Target, alkylmercury lyase from Pseudomonadota: MDKTIYSKKIAESLSSGNHPEEFATLFVTLLRQLVMGRPVSREALGTALGWSGQRVATVLEPAPGTEYDEQGNIIGLGLTLRETPHVFEVDGRRLYTWCALDTLMFPALIGKTARVTSRCVATGRPITLTVAPEAVLQVEPAETMVSLLTPDASPDIRCSFCCHVHFFASPSVANAWASTHPGIELVPVENAFGLGHLIAHKLLEDSERNTA

Starting design, a 94-residue minibinder: NDDDEEEEIEEEIEKLIEQIKDASEKLLKYYKKKGIPIYGSPFIFGLFAFANNGPGEYVEKLAKNELSKEEKKELLSELSTLAKLLIRGVKKIN

Here is the predicted structure of the unmutated complex.
Amino acid sequence: MDKTIYSKKIAESLSSGNHPEEFATLFVTLLRQLVMGRPVSREALGTALGWSGQRVATVLEPAPGTEYDEQGNIIGLGLTLRETPHVFEVDGRRLYTWCALDTLMFPALIGKTARVTSRCVATGRPITLTVAPEAVLQVEPAETMVSLLTPDASPDIRCSFCCHVHFFASPSVANAWASTHPGIELVPVENAFGLGHLIAHKLLEDSERNTA
Amino acid sequence: NDDDEEEEIEEEIEKLIEQIKDASEKLLKYYKKKGIPIYGSPFIFGLFAFANNGPGEYVEKLAKNELSKEEKKELLSELSTLAKLLIRGVKKIN
């Protein structure tokens, strides 16, 4: 085997299984295309990224939860065209997110304000808020809470994470729910926004570093 | 006084960043060992990108004294939540 830097970089990529800067670049680009309200072909994504179709496929491979339509176009990865309890309205287009935290994190990634409509998972009470890139506003009910956790060892990370990240109408309702769900961290929605914003900013930073 | 409080906030931020890095490395090693895909959730992916490359921009702004006291308090609160979340995750895998 050749001892070139190119060969070493390939070996490191394969052995790690993680490509954080490439995935960040792809993810941010994908979100900005999905927000247009239409399925995103891998070809269109590759054109926007300046990547070959093989590079797009390789970077997407470790994201098995990616949603596709019958034509093989991407319709969801966190942000989705497929209906969920979390309505994410941007520019008059109705989209959805996989979990509550996505609604708080994605506006910074796409540079657009979203109107979010969801429900308290415990009571079914409607929850609405406006999420801008730098702020969360007009939260109703005002004491809305969010549940967070780290994923367990389940091979389905969407099921082990997104299925546990919810909105709650009040602290009392959230605490009652959490008493039967070990490992849950409950925070006010404003704190969940701050955390999501912190992570979104890191993803944007990594995306820009990769495209230089 | 305000100068002492701000210095304490900065010291706690640095402590939390170290705790976050340590916890994230443990979780990432565990997930890689178990073959668990981390790219299935944008938030979880972002956590591991944060852990691997650090908080970047925030560390630079802190070192350059470009954050207001209020911005430091916000960052402290956000990092405290993140650290608590990651440390609980490490305890779960042990």
């Amino acid at each position: 085997m050749d001892k070139t830097i190119y060969s070493k970089k390939i070996a490191e990529s394969l052995s790690s299984g993680n490509h954080p800067e490439e995935f960040a670049t792809l993810f941010v680009t994908l979100l900005r295309q999905l927000v247009m309200g239409r399925p995103v072909s891998r070809e269109a994504l590759g054109t926007a990224l300046g990547w070959s179709g093989q590079r797009v496929a390789t970077v997407l491979e470790p994201a098995p939860g990616t949603e596709y339509d019958e034509q093989g176009n991407i319709i969801g990865l966190g942000l989705t065209l497929r209906e969920t309890p979390h309505v994410f309205e941007v520019d008059g287009r109705r989209l959805y997110t996989w979990c509550a935290l996505d609604t708080l994190m994605f506006p910074a990634l796409i540079g657009k304000t979203a109107r979010v409509t969801s429900r308290c998972v415990a009571t079914g009470r409607p929850i609405t808020l406006t999420v801008a890139p730098e702020a969360v506003l007009q939260v109703e009910p005002a004491e809305t809470m969010v549940s967070l956790l780290t994923p367990d060892a389940s091979p389905d990370i969407r099921c082990s994470f997104c299925c546990h990240v919810h909105f709650f109408a009040s602290p009392s309702v959230a605490n009652a729910w959490a008493s039967t769900h070990p490992g849950i961290e409950l925070v006010p929605v404003e704190n969940a926004f701050g955390l999501g914003h912190l992570i979104a900013h890191k993803l944007l930073e990594d995306s820009e570093r990769n495209t230089a | 006084n305000d100068d002492d409080e701000e210095e304490e906030i900065e010291e706690e931020i640095e402590k939390l960043i170290e705790q976050i890095k340590d916890a994230s490395e443990k979780l990432l090693k565990y997930y890689k060992k178990k073959g668990i895909p981390i790219y299935g959730s944008p938030f979880i992916f972002g956590l591991f990108a944060f852990a691997n490359n650090g908080p970047g921009e925030y560390v630079e702004k802190l070192a350059k004294n470009e954050l207001s006291k209020e911005e430091k308090k916000e960052l402290l609160s956000e990092l405290s939540t993140l650290a608590k979340l990651l440390i609980r995750g490490v305890k779960k895998i042990n």

The site was largely hydrophobic. Binder helix 2 lay against target F23, F27, M105, F106 and F161, while helices 3 and 4 met the target helix carrying L195, L198, K202 and E205. Helix 4 also reached the strands bearing target L148 and E185. All structures and binding effects here, however believable, were computed rather than measured.

The first variant changed the binder from Y to F at position 31, P to F at 42 and R to K at 88. Y31 had hydrogen-bonded to the backbone of target P151, P42 had nestled against target F27, G78 and F106, and R88 had formed a salt bridge with target E185. It came out far behind the start in the prediction. F42 added target L77 and M105, and K88 kept the bridge, but F31 lost the hydrogen bond. That loss or crowding at 42 may have been responsible.

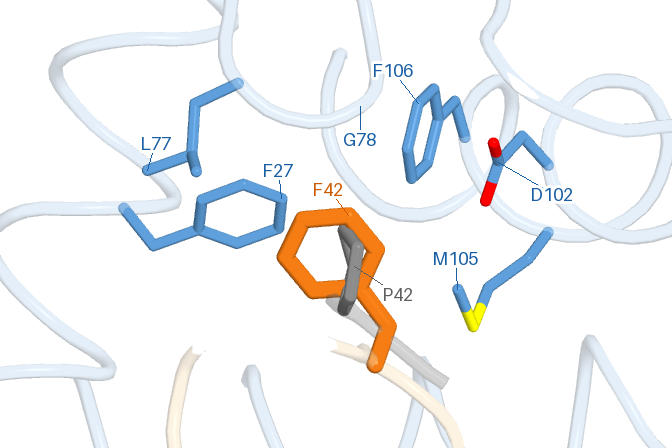
P to F at 42, with the old side chain gray, the new one orange, and target residues including F27, M105 and F106 blue. The close-ups each come from a single predicted structure, whose polar contacts are dashed; the text goes by what most predictions agree on, which may be fewer bonds.

Again from the start came I to W at loop position 38 and L to K at 82 in helix 4. I38 had grazed target N18 and I157, and L82 had rested on target L195. The prediction put this pair far behind. No reliable pose emerged, so an oversized ring and a charge on a greasy surface were only guesses at the cause.

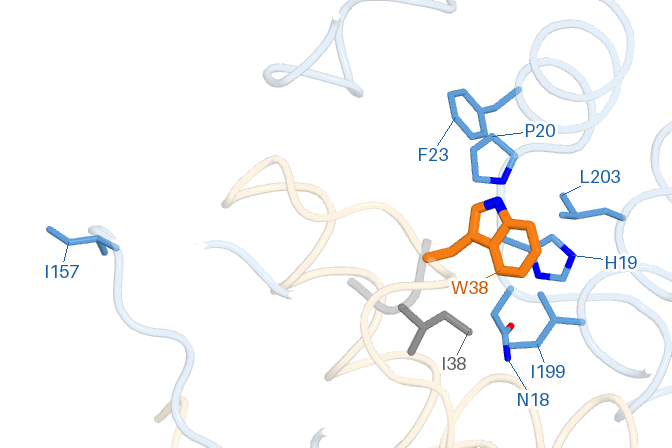
I to W at 38, with target N18, F23 and I157.

Y to N at position 39 replaced a loop residue that lay across target N18, F23, P62 and A63. This variant came out ahead in the prediction and became the current lead. Asparagine kept only target P62, so added contact was not the explanation. Perhaps the loop settled more easily without a bulky ring.

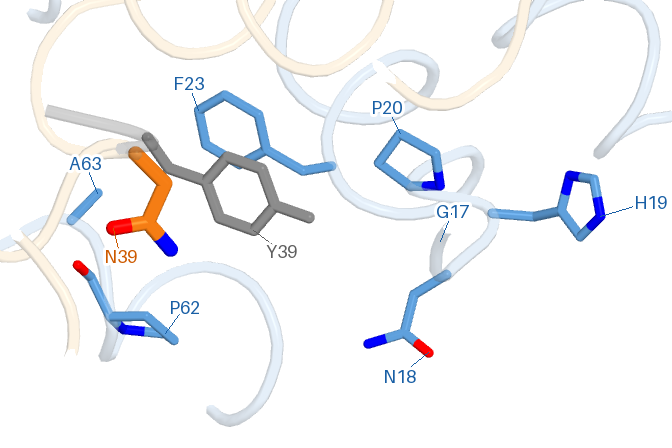
Y to N at 39, with target N18, F23, P62 and A63.

With N39 carried forward, a variant combined G to S at position 54, L to Q at 62 and L to F at 86. G54 had brushed target K202 and L86 target T150, while L62 had no lasting partner on the target. It fell behind in the prediction. None of the new residues engaged the target steadily, which suggested an effect on the binder's own helices 3 and 4.

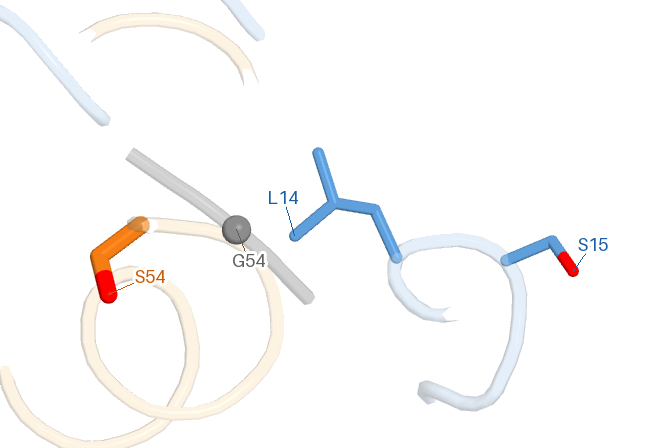
G to S at 54, with target L14 and S15.

Next were E to K at position 11, N to K at 39 and N to G at 53. E11 had been off the interface, N39 against target P62, and N53 at the fringe of target K202. The predicted result was about level, and the current lead stayed. K39 still met target P62 and G53 only skimmed target Y6 and K202, so the interface changed little.

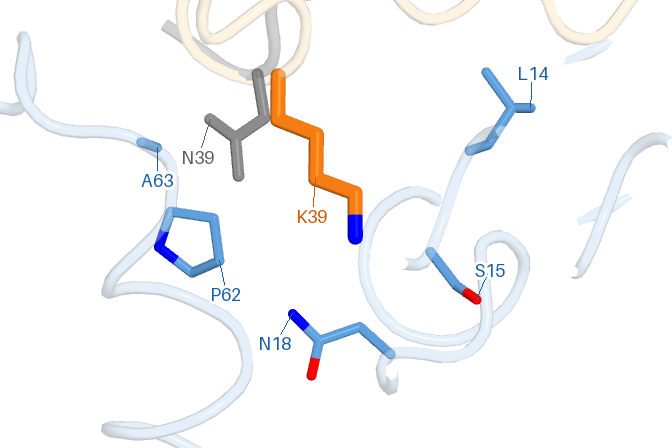
N to K at 39, with target N18, P62 and A63.

F to I at position 45 altered a helix 2 residue that touched target P20, F23 and L203. In the prediction it came out behind. Isoleucine reached only target F23, probably because the shorter, branched side chain could not span the patch the ring had covered.

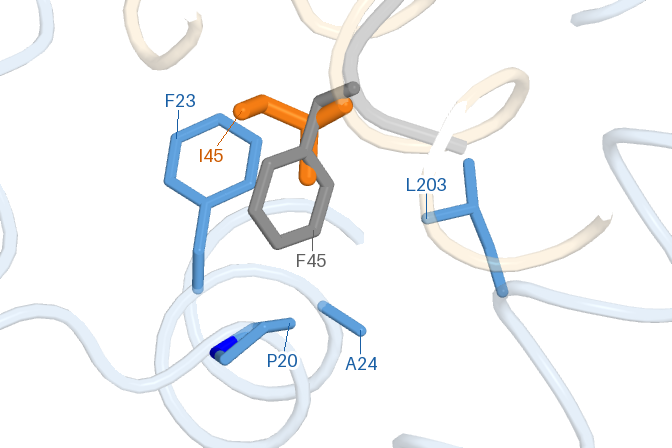
F to I at 45, with target P20, F23, A24 and L203.

Helix 4 then received L to F at position 79, L to F at 85 and L to V at 86. L85 had sat on target L148, L149 and T150, with L79 just reaching target L198 and L86 target T150. The variant trailed the current lead in the prediction. Yet F79 pressed on target L198, and F85 added target F161 and a backbone hydrogen bond to T150. V86 lost touch, and small losses elsewhere did not clearly explain the result.

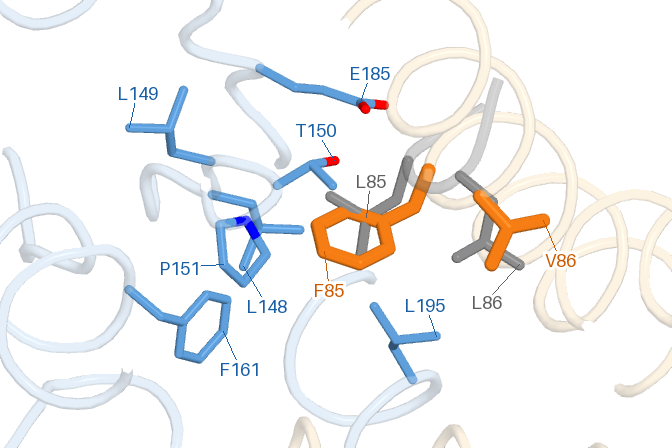
L to F at 85 and L to V at 86, with target L148, T150 and F161.

G to P at position 54 was paired with L to G at 82, replacing residues that had grazed target K202 and leaned on target L195, respectively. The prediction showed roughly a tie, and neither mutation was kept. P54 lightly touched target E205, and G82 hardly reached target L195. A new hydrogen bond from binder Y31 to the backbone of target D152 may have helped offset the lost packing.

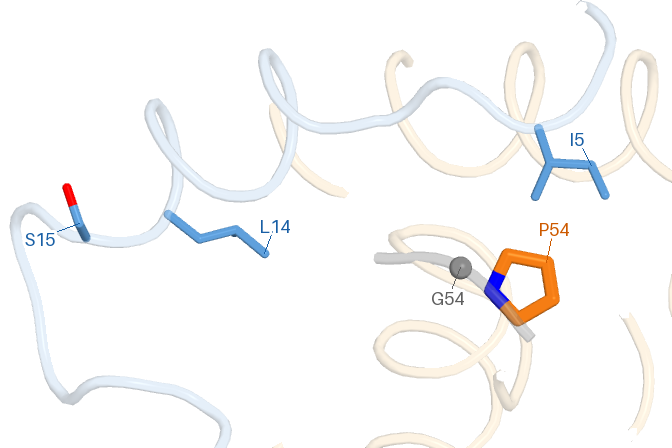
G to P at 54, with target I5, L14 and S15.

Another variant carried E to H at position 11, L to A at 86 and R to L at 88. Of these, only R88 had been well engaged, lying along target G183 and I184 and pairing with E185. It landed behind in the prediction. L88 made only glancing contact with target E185, and the binder shifted. Losing the salt bridge was a plausible cause, though the smaller residue at 86 could have contributed.

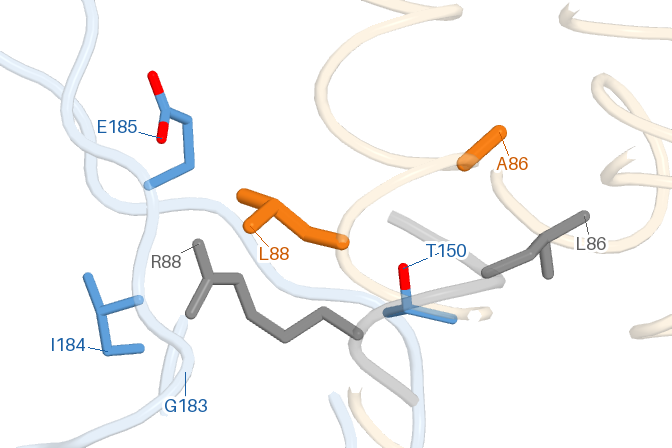
R to L at 88 and L to A at 86, with target T150 and E185.

L to Y at position 86 was tried alone, at a residue that only skimmed target T150. It came out far behind in the prediction. Y86 found no steady partner and the pose moved, separating binder Y31, P42 and F43 from target P151, F27 and L101, respectively. Leucine here probably supported the binder's own packing, consistent with the setbacks of variants carrying F, V or A.

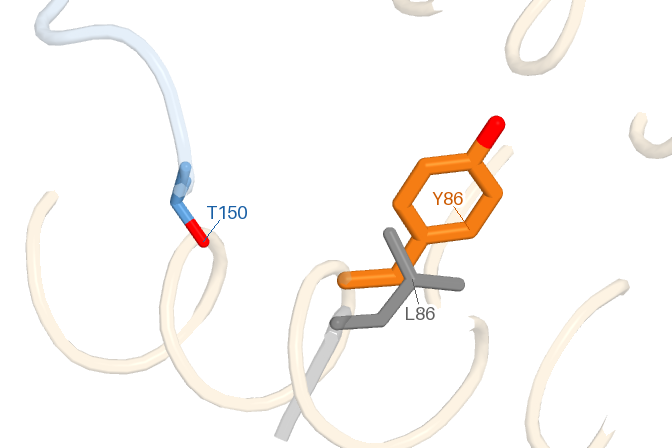
L to Y at 86, with target T150.

Then came N to W at position 39, F to V at 43 and L to Q at 86. N39 had touched target P62, L86 had grazed target T150, and F43 had sat among target L101, M105, F161, L195 and I199. The prediction placed the trio behind. W39 added target L14 and P20, but V43 lost target L195 and I199. An underfilled pocket was a likely factor, although the other mutations could have shared the blame.

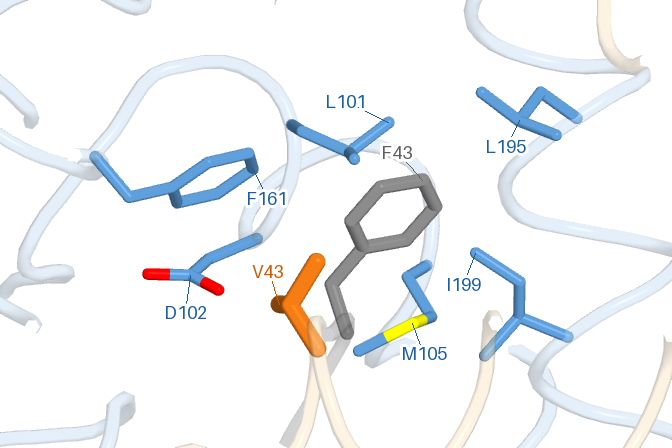
F to V at 43, with target L101, M105, F161, L195 and I199.

E to Q at position 57 neutralized a helix 3 residue that lay against target E205 and made a backbone hydrogen bond to it, despite their like charges. This mutation finished behind in the prediction. Q57 scarcely touched target E205, so the lost contact apparently outweighed any relief from repulsion.

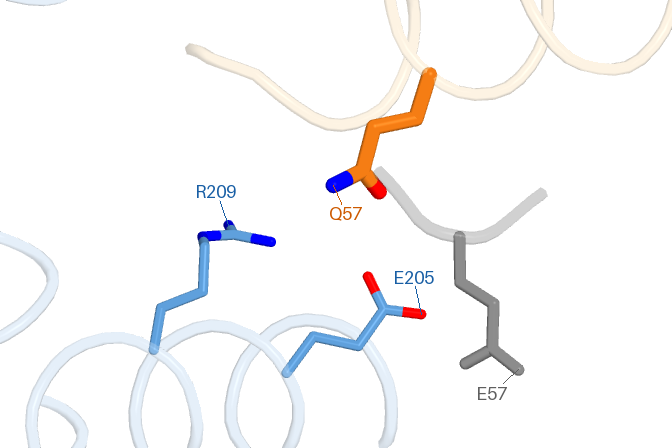
E to Q at 57, with the old binder overlaid on the new pose beside target E205 and R209.

N to Y at position 53 changed the loop residue at the edge of target K202. The variant came out behind in the prediction. Y53 lay against target K202 and hydrogen-bonded with target S7 and E21, but binder F43 lost target M105 and L195. Gains at the rim may have come at the expense of the core.

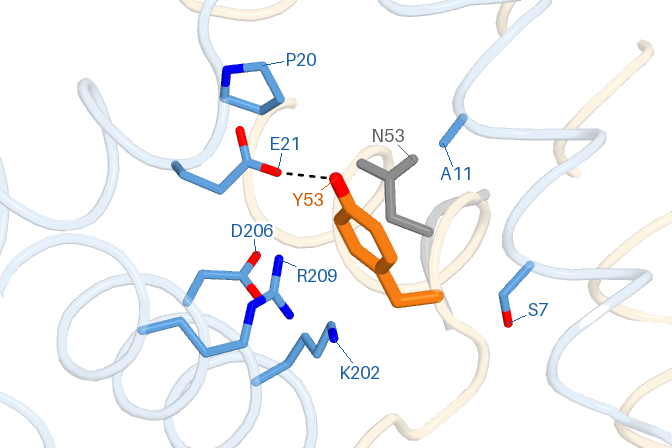
N to Y at 53, with target S7, E21 and K202.

N to D at position 53 followed, together with E to N at 78 in helix 4. N53 had brushed target K202, and E78 had rested on target G194 and L198. The pair moved ahead in the prediction and joined N39 in the current lead. D53 formed a salt bridge with target K202, while N78 kept target G194. The charge pair was the likelier reason, but neither mutation was tested alone.

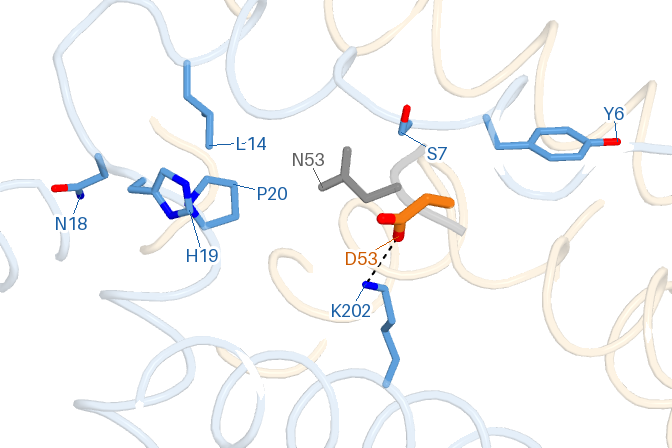
N to D at 53, with target Y6, P20 and K202.

Onto that design went E to L at position 14, K to E at 33 and L to I at 82. E14 had grazed target M1, K33 had no stable target contact, and L82 by now only brushed target L195. This variant came out ahead in the prediction and became the current lead. I82 sat against target L195, while L14 and E33 in binder helix 1 stayed off the interface. A snugger fit at 82 may have helped, as may changes within the binder.

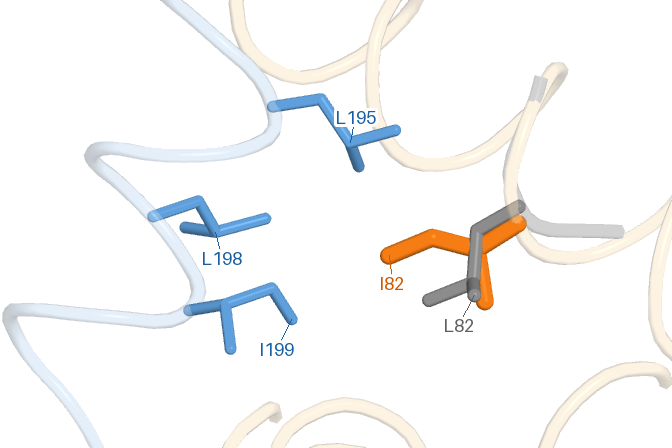
L to I at 82, with target L195, L198 and I199.

N to I at position 39 came with E to D at 74. In the current lead, N39 touched target F23, P62 and A63, and E74 just reached target G194. The prediction left it about even, so it was not adopted. I39 kept the same partners and D74 had none, suggesting that position 39 did not depend on an amide.

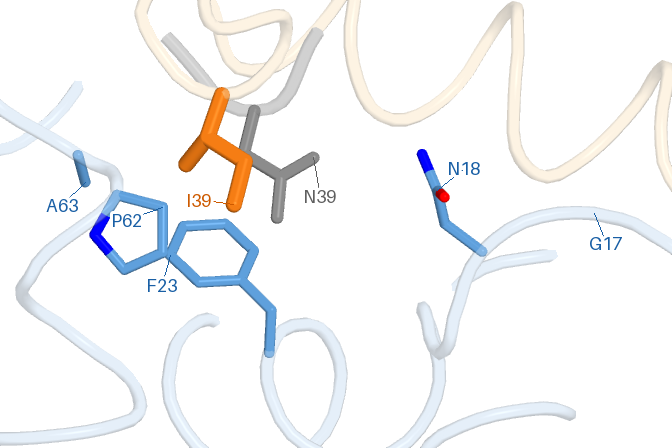
N to I at 39, with target F23, P62 and A63.

P to L at position 37 replaced a loop residue resting on target P62 and P64. It came out about level in the prediction, and proline stayed. Leucine met the same residues, so either nonpolar side chain seemed adequate.

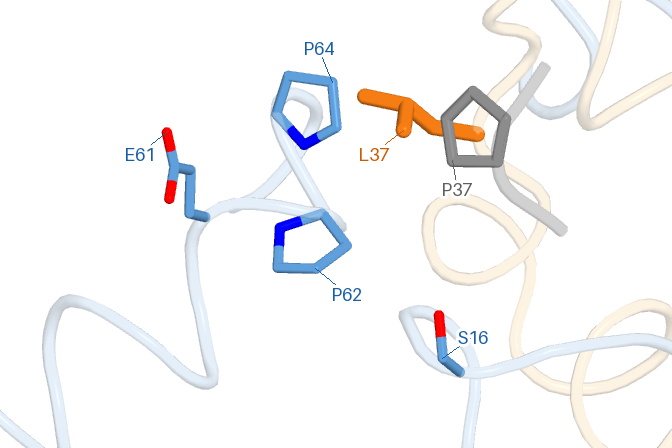
P to L at 37, with target P62 and P64.

The best design overall carried L14, E33, N39, D53, N78 and I82. It came out far ahead of the start in the prediction, with a confidently modelled interface.

Final sequence: NDDDEEEEIEEEILKLIEQIKDASEKLLKYYKEKGIPINGSPFIFGLFAFANDGPGEYVEKLAKNELSKEEKKELLSNLSTIAKLLIRGVKKIN

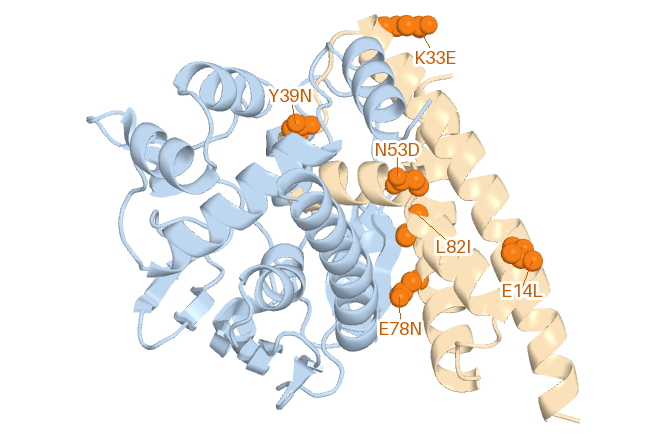
The final complex, with the target pale blue, the binder pale orange and the mutated side chains as orange spheres.

Against this target, the predictions favored a hydrophobic core on binder helix 2: compact P42 against target F27 and F106, I44 against target I157 and F161, and phenylalanines at 43 and 45 to span their patches. Binder F50, Y58 and I82 covered the surface around target L195, L198 and I199, and L85 met target L148. At the rim, they favored designs with an acid at 53 for target K202, arginine at 88 for target E185, tyrosine at 31 to bond with the target backbone, and glutamate at 57, which ended up hydrogen-bonded to target H201.

Binder position 39 accepted N, K or I, and 37 accepted P or L. The predictions argued against large rings at 39 or 53, shrinking 45 and probably 43, and replacing L86, even though it hardly touched the target. Extra contacts from bigger side chains did not by themselves improve predicted binding.